# Fitting a minibinder to a GST N-terminal domain-containing protein

Our target was a GST N-terminal domain-containing protein from Streptomycetaceae, possibly just one domain of it.

Target sequence: MYPSKIVTAAVLAAATAATLATAGTATAAAARTGNQPVEVVRPGQVVDTGHGVDLQLNRTDRCLGTPVAWSCKSVVDGNQPPGTVSVQTQGDATGTVYSPLYIGSGKAARMTVTEDGVTYDVQVVTLPGSPGYATGWAWGAPQSDLNDIPQVTVFDRSGAVLAQS

The site lay along a set of the target's strands and their neighbouring loops, with a contribution from the start of its chain. Facing it was a minibinder of 64 residues.

Starting binder: MRRVSRRDRFVVFVFDERGRLVLIDEGPWSPRDALRKAREVDREGLEAATVREEDAEEFLEALR

Folding the sequences together gives this model.
């Protein structure tokens, strides 16, 4: 279940306006199906995303991978700036997992990943209280075109955009 | 993830943005040092996969 790529992006105000044009109608069906409840887990709790890939959240790091090999990203060292979202992608011929990471004080309630015109609704996962981040996972088709970069949008409960890549 | 003991040792595999393996940092590293190494790799725009020393050979073989 490797290879992988990582994309980190800053929030752009102009991209928000363009997103509204695209998403403003997303949304009749997708909005209804995209309202999966946020899963709140304990620090160190293993989240089984399927396909042998696990997600684990700690107060200082979020990790994605298999029992043998995992990739962790700090949520406290400032390498990813607050107010931004990144996405980690892992996959092979059987499927692709997308795992966004939003760092910031907003309360993420929904995330979407768009690649090759297909939009996936993310199962959002976070820690109790105010951890300063939220992450998640979505499984999609096997990657067939490595030229495209996944686009991630993070929304709060009201539907306002908290971050976009 | 299996539980981590302070005595565990790790190898860090480094991949570029296209998913190609570009470095095997064999250490072996303590849990703390492996995490520090992974953060350094991330700061350089690369991806680190942390693997227990005893699993490193199997992991490398699976990449082929």
């Amino acid at each position: 279940m490797y290879p992988s790529k990582i994309v980190t992006a800053a929030v752009l105000a102009a991209a928000t306006a363009a997103t509204l044009a695209t998403a403003g109608t997303a949304t009749a069906a997708a909005a209804r199906t995209g309202n999966q409840p946020v899963e709140v887990v304990r620090p160190g709790q293993v989240v089984d995303t399927g396909h042998g890939v696990d997600l684990q959240l700690n107060r200082t790091d979020r990790c994605l991978g298999t029992p043998v090999a995992w990739s962790c990203k700090s949520v406290v060292d400032g390498n990813q700036p607050p107010g931004t979202v990144s996405v980690q992608t892992q996959g092979d011929a059987t499927g692709t997992v997308y795992s966004p990471l939003y760092i910031g004080s907003g309360k993420a309630a929904r995330m979407t990943v768009t690649e090759d015109g297909v939009t996936y609704d993310v199962q959002v996962v976070t820690l109790p209280g105010s951890p300063g981040y939220a992450t998640g996972w979505a499984w999609g088709a096997p990657q067939s075109d490595l030229n495209d970069i996944p686009q991630v949008t993070v929304f709060d409960r009201s539907g306002a955009v908290l971050a976009q890549s | 993830m299996r539980r981590v003991s302070r005595r565990d040792r790790f190898v860090v595999f480094v991949f570029d943005e296209r998913g190609r393996l570009v470095l095997i940092d064999e250490g072996p590293w303590s849990p703390r040092d492996a995490l520090r190494k992974a953060r350094e790799v991330d700061r350089e725009g690369l991806e680190a996969a942390t693997v227990r020393e005893e699993d490193a050979e199997e992991f490398l073989e699976a990449l082929r």

Every structure and binding effect here was computed, not measured. We will compare each mutant with the parent sequence, meaning the best design up to that point. The starting binder had no reliable placement on the target, so its contacts were unknown.

## E47→N

We begin on the binder's third strand, where E47→N replaced an acid with a shorter, neutral amide. With it in place, the binder was predicted to bind about the same, and the parent sequence stayed. The placement remained uncertain.

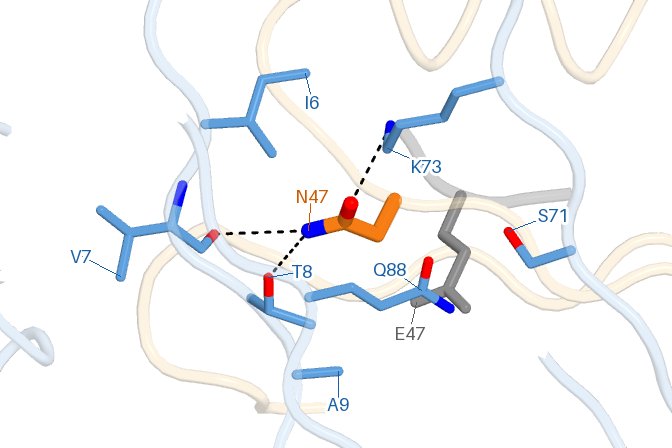
E47→N near target S71, K73 and Q88, with the old side chain gray, the new one orange and target residues blue. Dashes in these pictures mark polar contacts in a single prediction; the discussion ignores those that don't recur across predictions.

## M1→V

M1→V swapped the binder's flexible first residue for a short, branched one. Predicted binding weakened relative to the parent sequence. Neither version had a dependable pose, so contacts could not explain why.

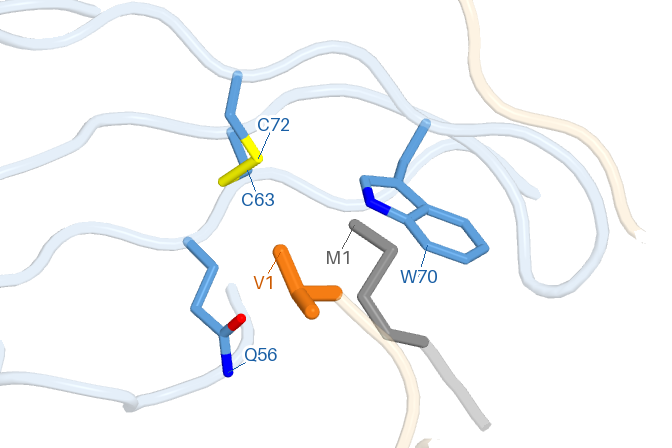
M1→V near target Q56, C63, W70 and C72, with the old binder laid onto the new pose.

## R43→N

In the binder's first helix, R43→N removed a long, positively charged side chain. This substitution was expected to lower affinity. Charge or reach may have mattered, but there was no trustworthy interface to check.

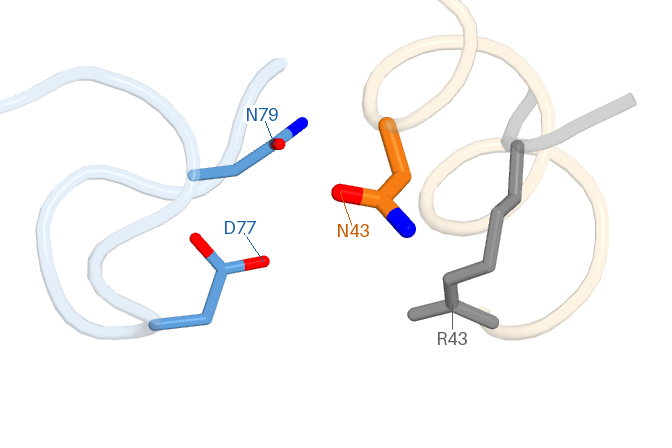
R43→N beside target D77 and N79.

## L46→V

L46→V shortened a hydrophobic residue in a binder loop. As far as predicted binding went, it was detrimental. The binder again found no settled position, leaving the cause open.

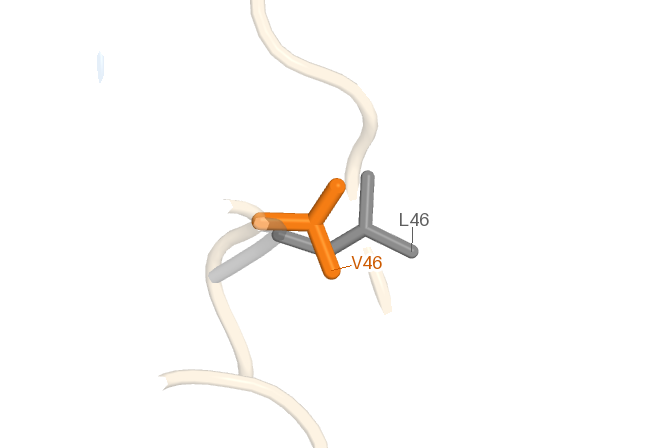
L46→V, with the old binder laid onto the new pose and no target residue close enough to draw.

## E17→I

In another binder loop, E17→I exchanged an acid for a hydrocarbon side chain. With this substitution, the binder was modelled as binding worse. No reliable contacts emerged to account for it.

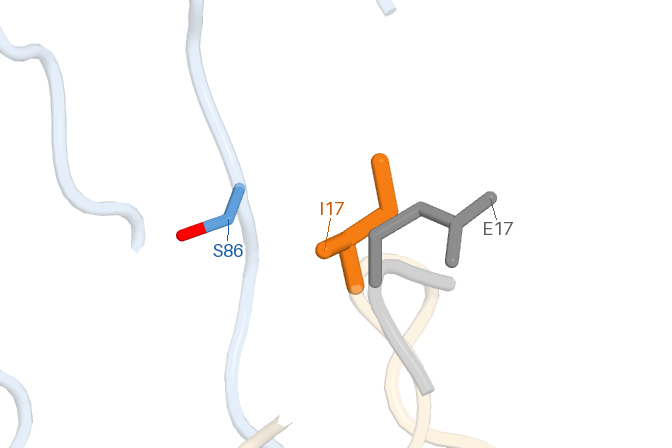
E17→I near target S86, with the old binder laid onto the new pose.

## E47→I

Back on the binder's third strand, E47→I introduced a hydrophobic, strand-favoring residue. Predicted binding was essentially unchanged, and the starting design remained the parent sequence. Neither replacement of E47 settled the pose, suggesting that its charge was not the main obstacle.

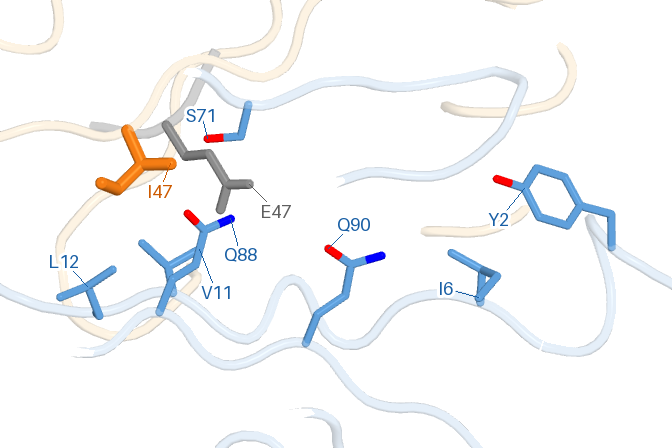
E47→I among target residues including Y2, V11, S71 and Q88.

## A49→V

Two residues along, A49→V enlarged a small binder side chain whose contacts were unknown. It was expected to raise affinity, and this mutant became the parent sequence.

Now we had a credible pose, with binder V49 resting against target A69. Valine branches close to the backbone and suits strands, so it may have both steadied this one and filled space at the interface.

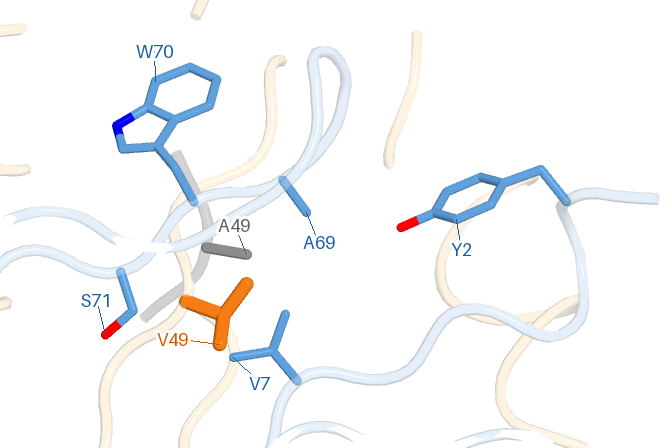
A49→V with target Y2, V7, A69, W70 and S71.

## F10→I

F10→I removed an aromatic ring on the binder's first strand that lay against target W70. For predicted binding, this was strongly detrimental. The binder no longer held a clear position, probably because isoleucine lacked the reach and broad face that phenylalanine offered the tryptophan.

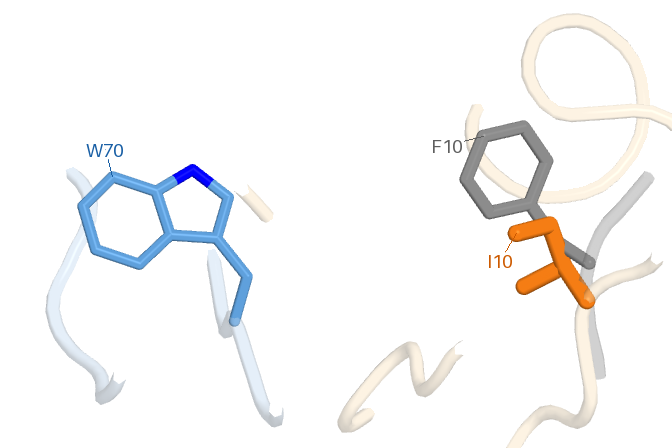
F10→I beside target W70.

## T50→W

T50→W placed a large ring system on the binder's third strand, where threonine had touched target W70 and shared a backbone-to-backbone hydrogen bond with it. With tryptophan there, the binder was predicted to bind worse. The pose became uncertain, perhaps because the bulk kept the two backbones from pairing.

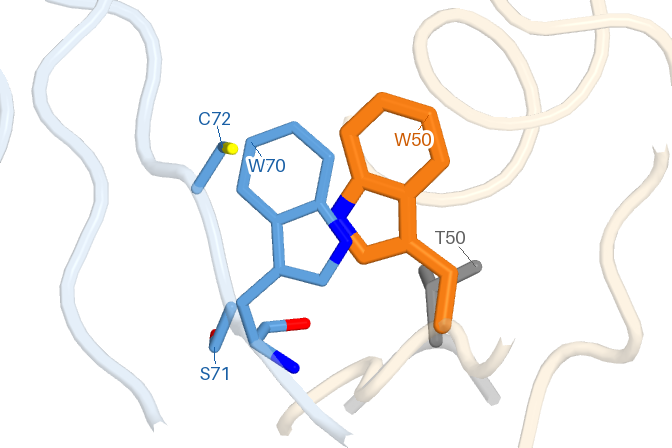
T50→W with target W70, S71 and C72.

## P31→Y

P31→Y replaced a proline in the binder's first helix that had no consistent contact with the target. Predicted binding improved greatly, and the substitution joined V49 in the parent sequence.

Binder Y31 both hydrogen-bonded to target W70 and leaned against it, as a ring carrying a hydroxyl can. The pose shifted, and binder M1 gained contact with target D54 and L55, including a backbone hydrogen bond to D54. The benefit probably reflected both the tyrosine's contacts and this repositioning.

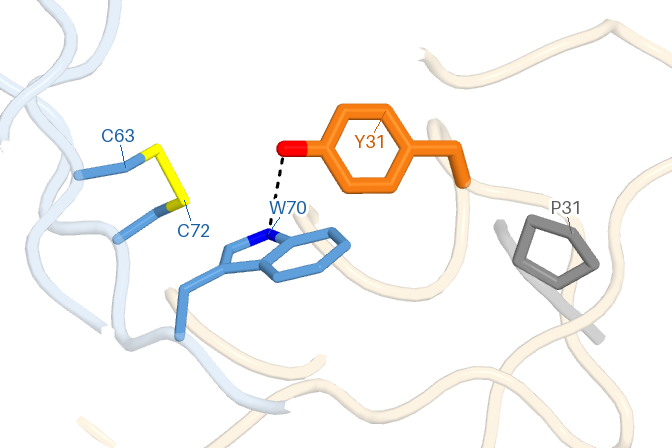
P31→Y with target C63, W70 and C72.

## M1→W

M1→W altered a binder residue that now touched target D54, L55, Q56, C63, L64 and W70. It was expected to lower affinity sharply.

Tryptophan reached only target A69 and W70, and the hydrogen bond to D54 was gone. As the binder moved, its F59 met target V68, but its V4 and F10 left W70. With valine also unfavorable earlier, methionine's slender flexibility may have been what suited this position.

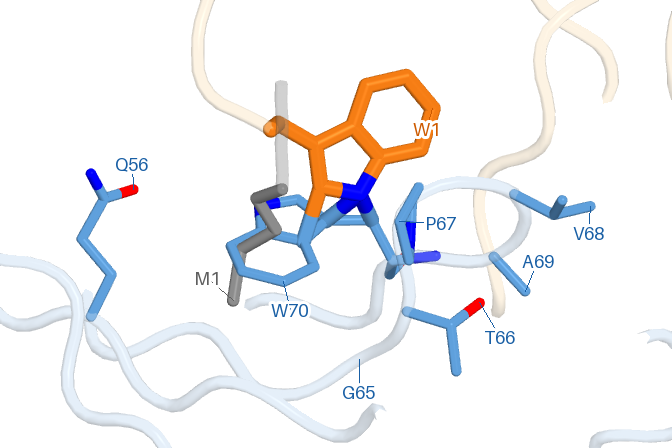
M1→W among target residues including Q56, V68, A69 and W70.

## A48→Y

A48→Y enlarged a third-strand binder residue that made a backbone hydrogen bond to target S71. In terms of modelled binding, it was severely detrimental. No dependable pose remained, and a likely reading is that tyrosine had too little room where the strands met.

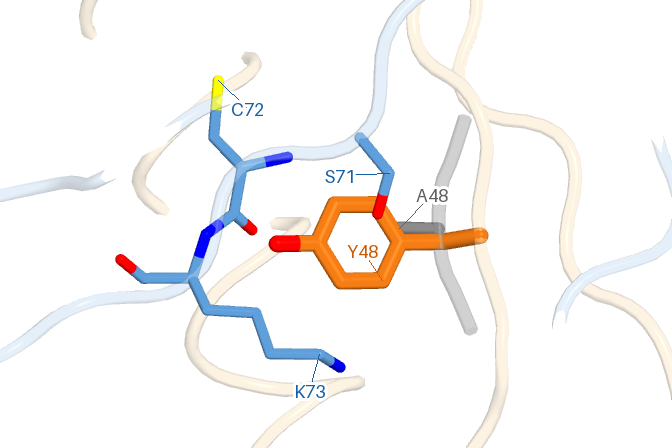
A48→Y near target S71, C72 and K73, with the mutant laid onto the earlier design's pose.

## L63→M

L63→M changed a residue in the binder's second helix that made no lasting contact with the target. With methionine in place, the binder was predicted to bind worse. The new residue found no regular partner either, so the contacts did not explain the loss.

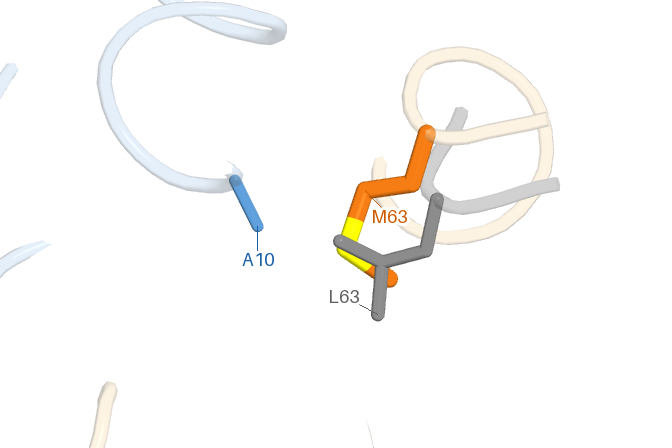
L63→M near target A10.

## D42→E

D42→E lengthened an acid in the binder's first helix by one carbon. The aspartate had formed a salt bridge with target K73 and a hydrogen bond to N79, while sitting near the like-charged D77. Predicted binding weakened greatly relative to the parent sequence.

Glutamate kept the salt bridge but not the hydrogen bond. The pose changed, taking binder V4 off target W70 and binder R43 off target N79. Apparently this polar cluster depended on length, and preserving charge was not enough.

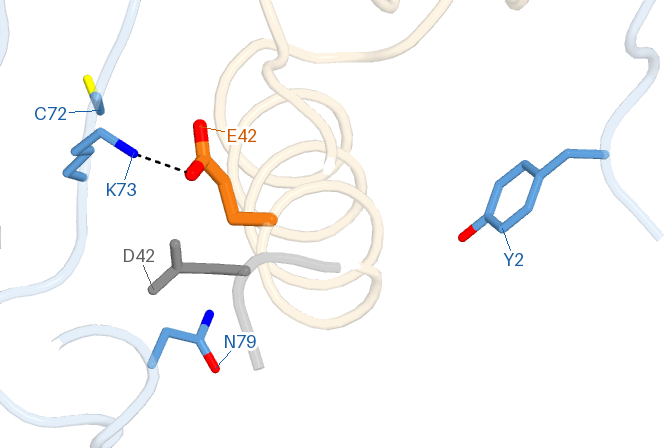
D42→E with target Y2, C72, K73 and N79.

## T50→I

T50→I made a branched, polar binder residue nonpolar. In this parent sequence, threonine's only steady contact was its backbone hydrogen bond with target W70. The substitution was expected to raise affinity, and it was carried forward.

Isoleucine kept that bond and added packing against W70, while binder E47 settled against target S71. It plausibly supplied hydrophobic surface in a strand-friendly shape, without the bulk of the tryptophan tried earlier.

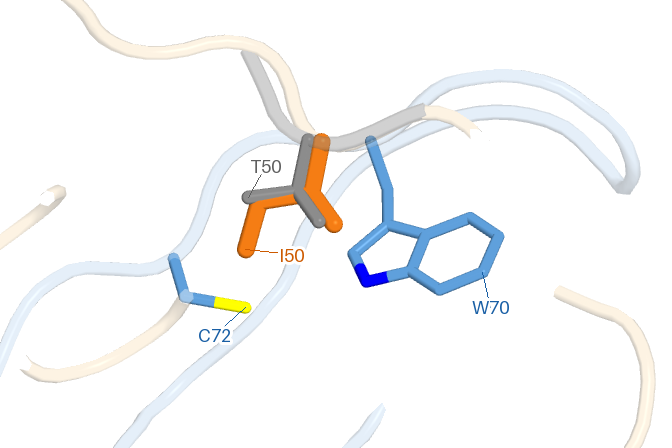
T50→I beside target W70 and C72.

## Y31→N

Y31→N put a small amide in place of the binder ring that touched and hydrogen-bonded to target W70. As far as predicted binding went, it was highly detrimental.

Asparagine made no persistent contact, the binder shifted, and its M1 lost packing against target D54 and L55. Like proline, asparagine seemed too short to engage W70, despite its ability to form hydrogen bonds.

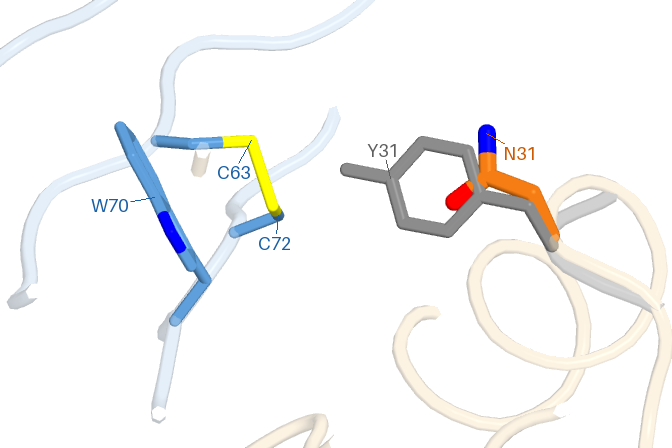
Y31→N with target C63, W70 and C72.

## What this target wanted from a binder

The best design combined A49→V, P31→Y and T50→I, and was predicted to bind far better than the start, with a confidently modelled interface.

Final binder: MRRVSRRDRFVVFVFDERGRLVLIDEGPWSYRDALRKAREVDREGLEAVIVREEDAEEFLEALR

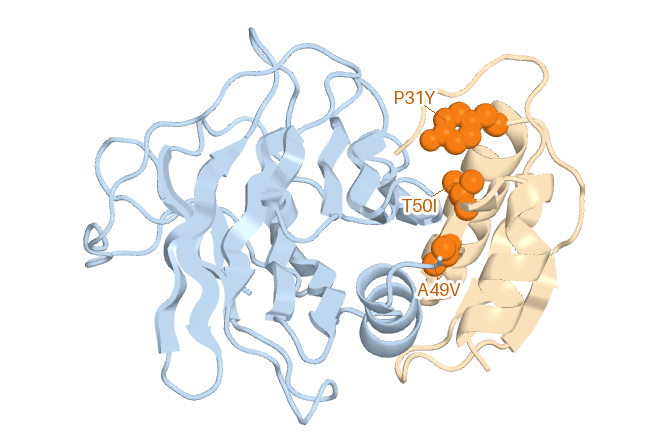
The whole final complex, with the target pale blue, the binder pale orange and the side chains that differ from the start as orange spheres.

So what should we take away? The predictions favored surrounding target W70, using aromatic rings at binder positions 10 and 31, a flexible methionine at 1, and support from V4. Tyrosine at 31 offered a hydrogen bond as well.

They also favored a binder strand lying close along target A69 to S71, with a small alanine at 48 and moderately sized, branched hydrophobic residues at 49 and 50. On the polar side, they preferred a short acid at 42, facing target K73 and N79. Nearby, binder R43 hydrogen-bonded to target N79, and binder R39, which was never varied, formed a salt bridge with target D61.

The predictions argued against large aromatics at binder positions 1, 48 and 50, against losing the rings at 10 and 31, and against lengthening the acid at 42 by even one carbon.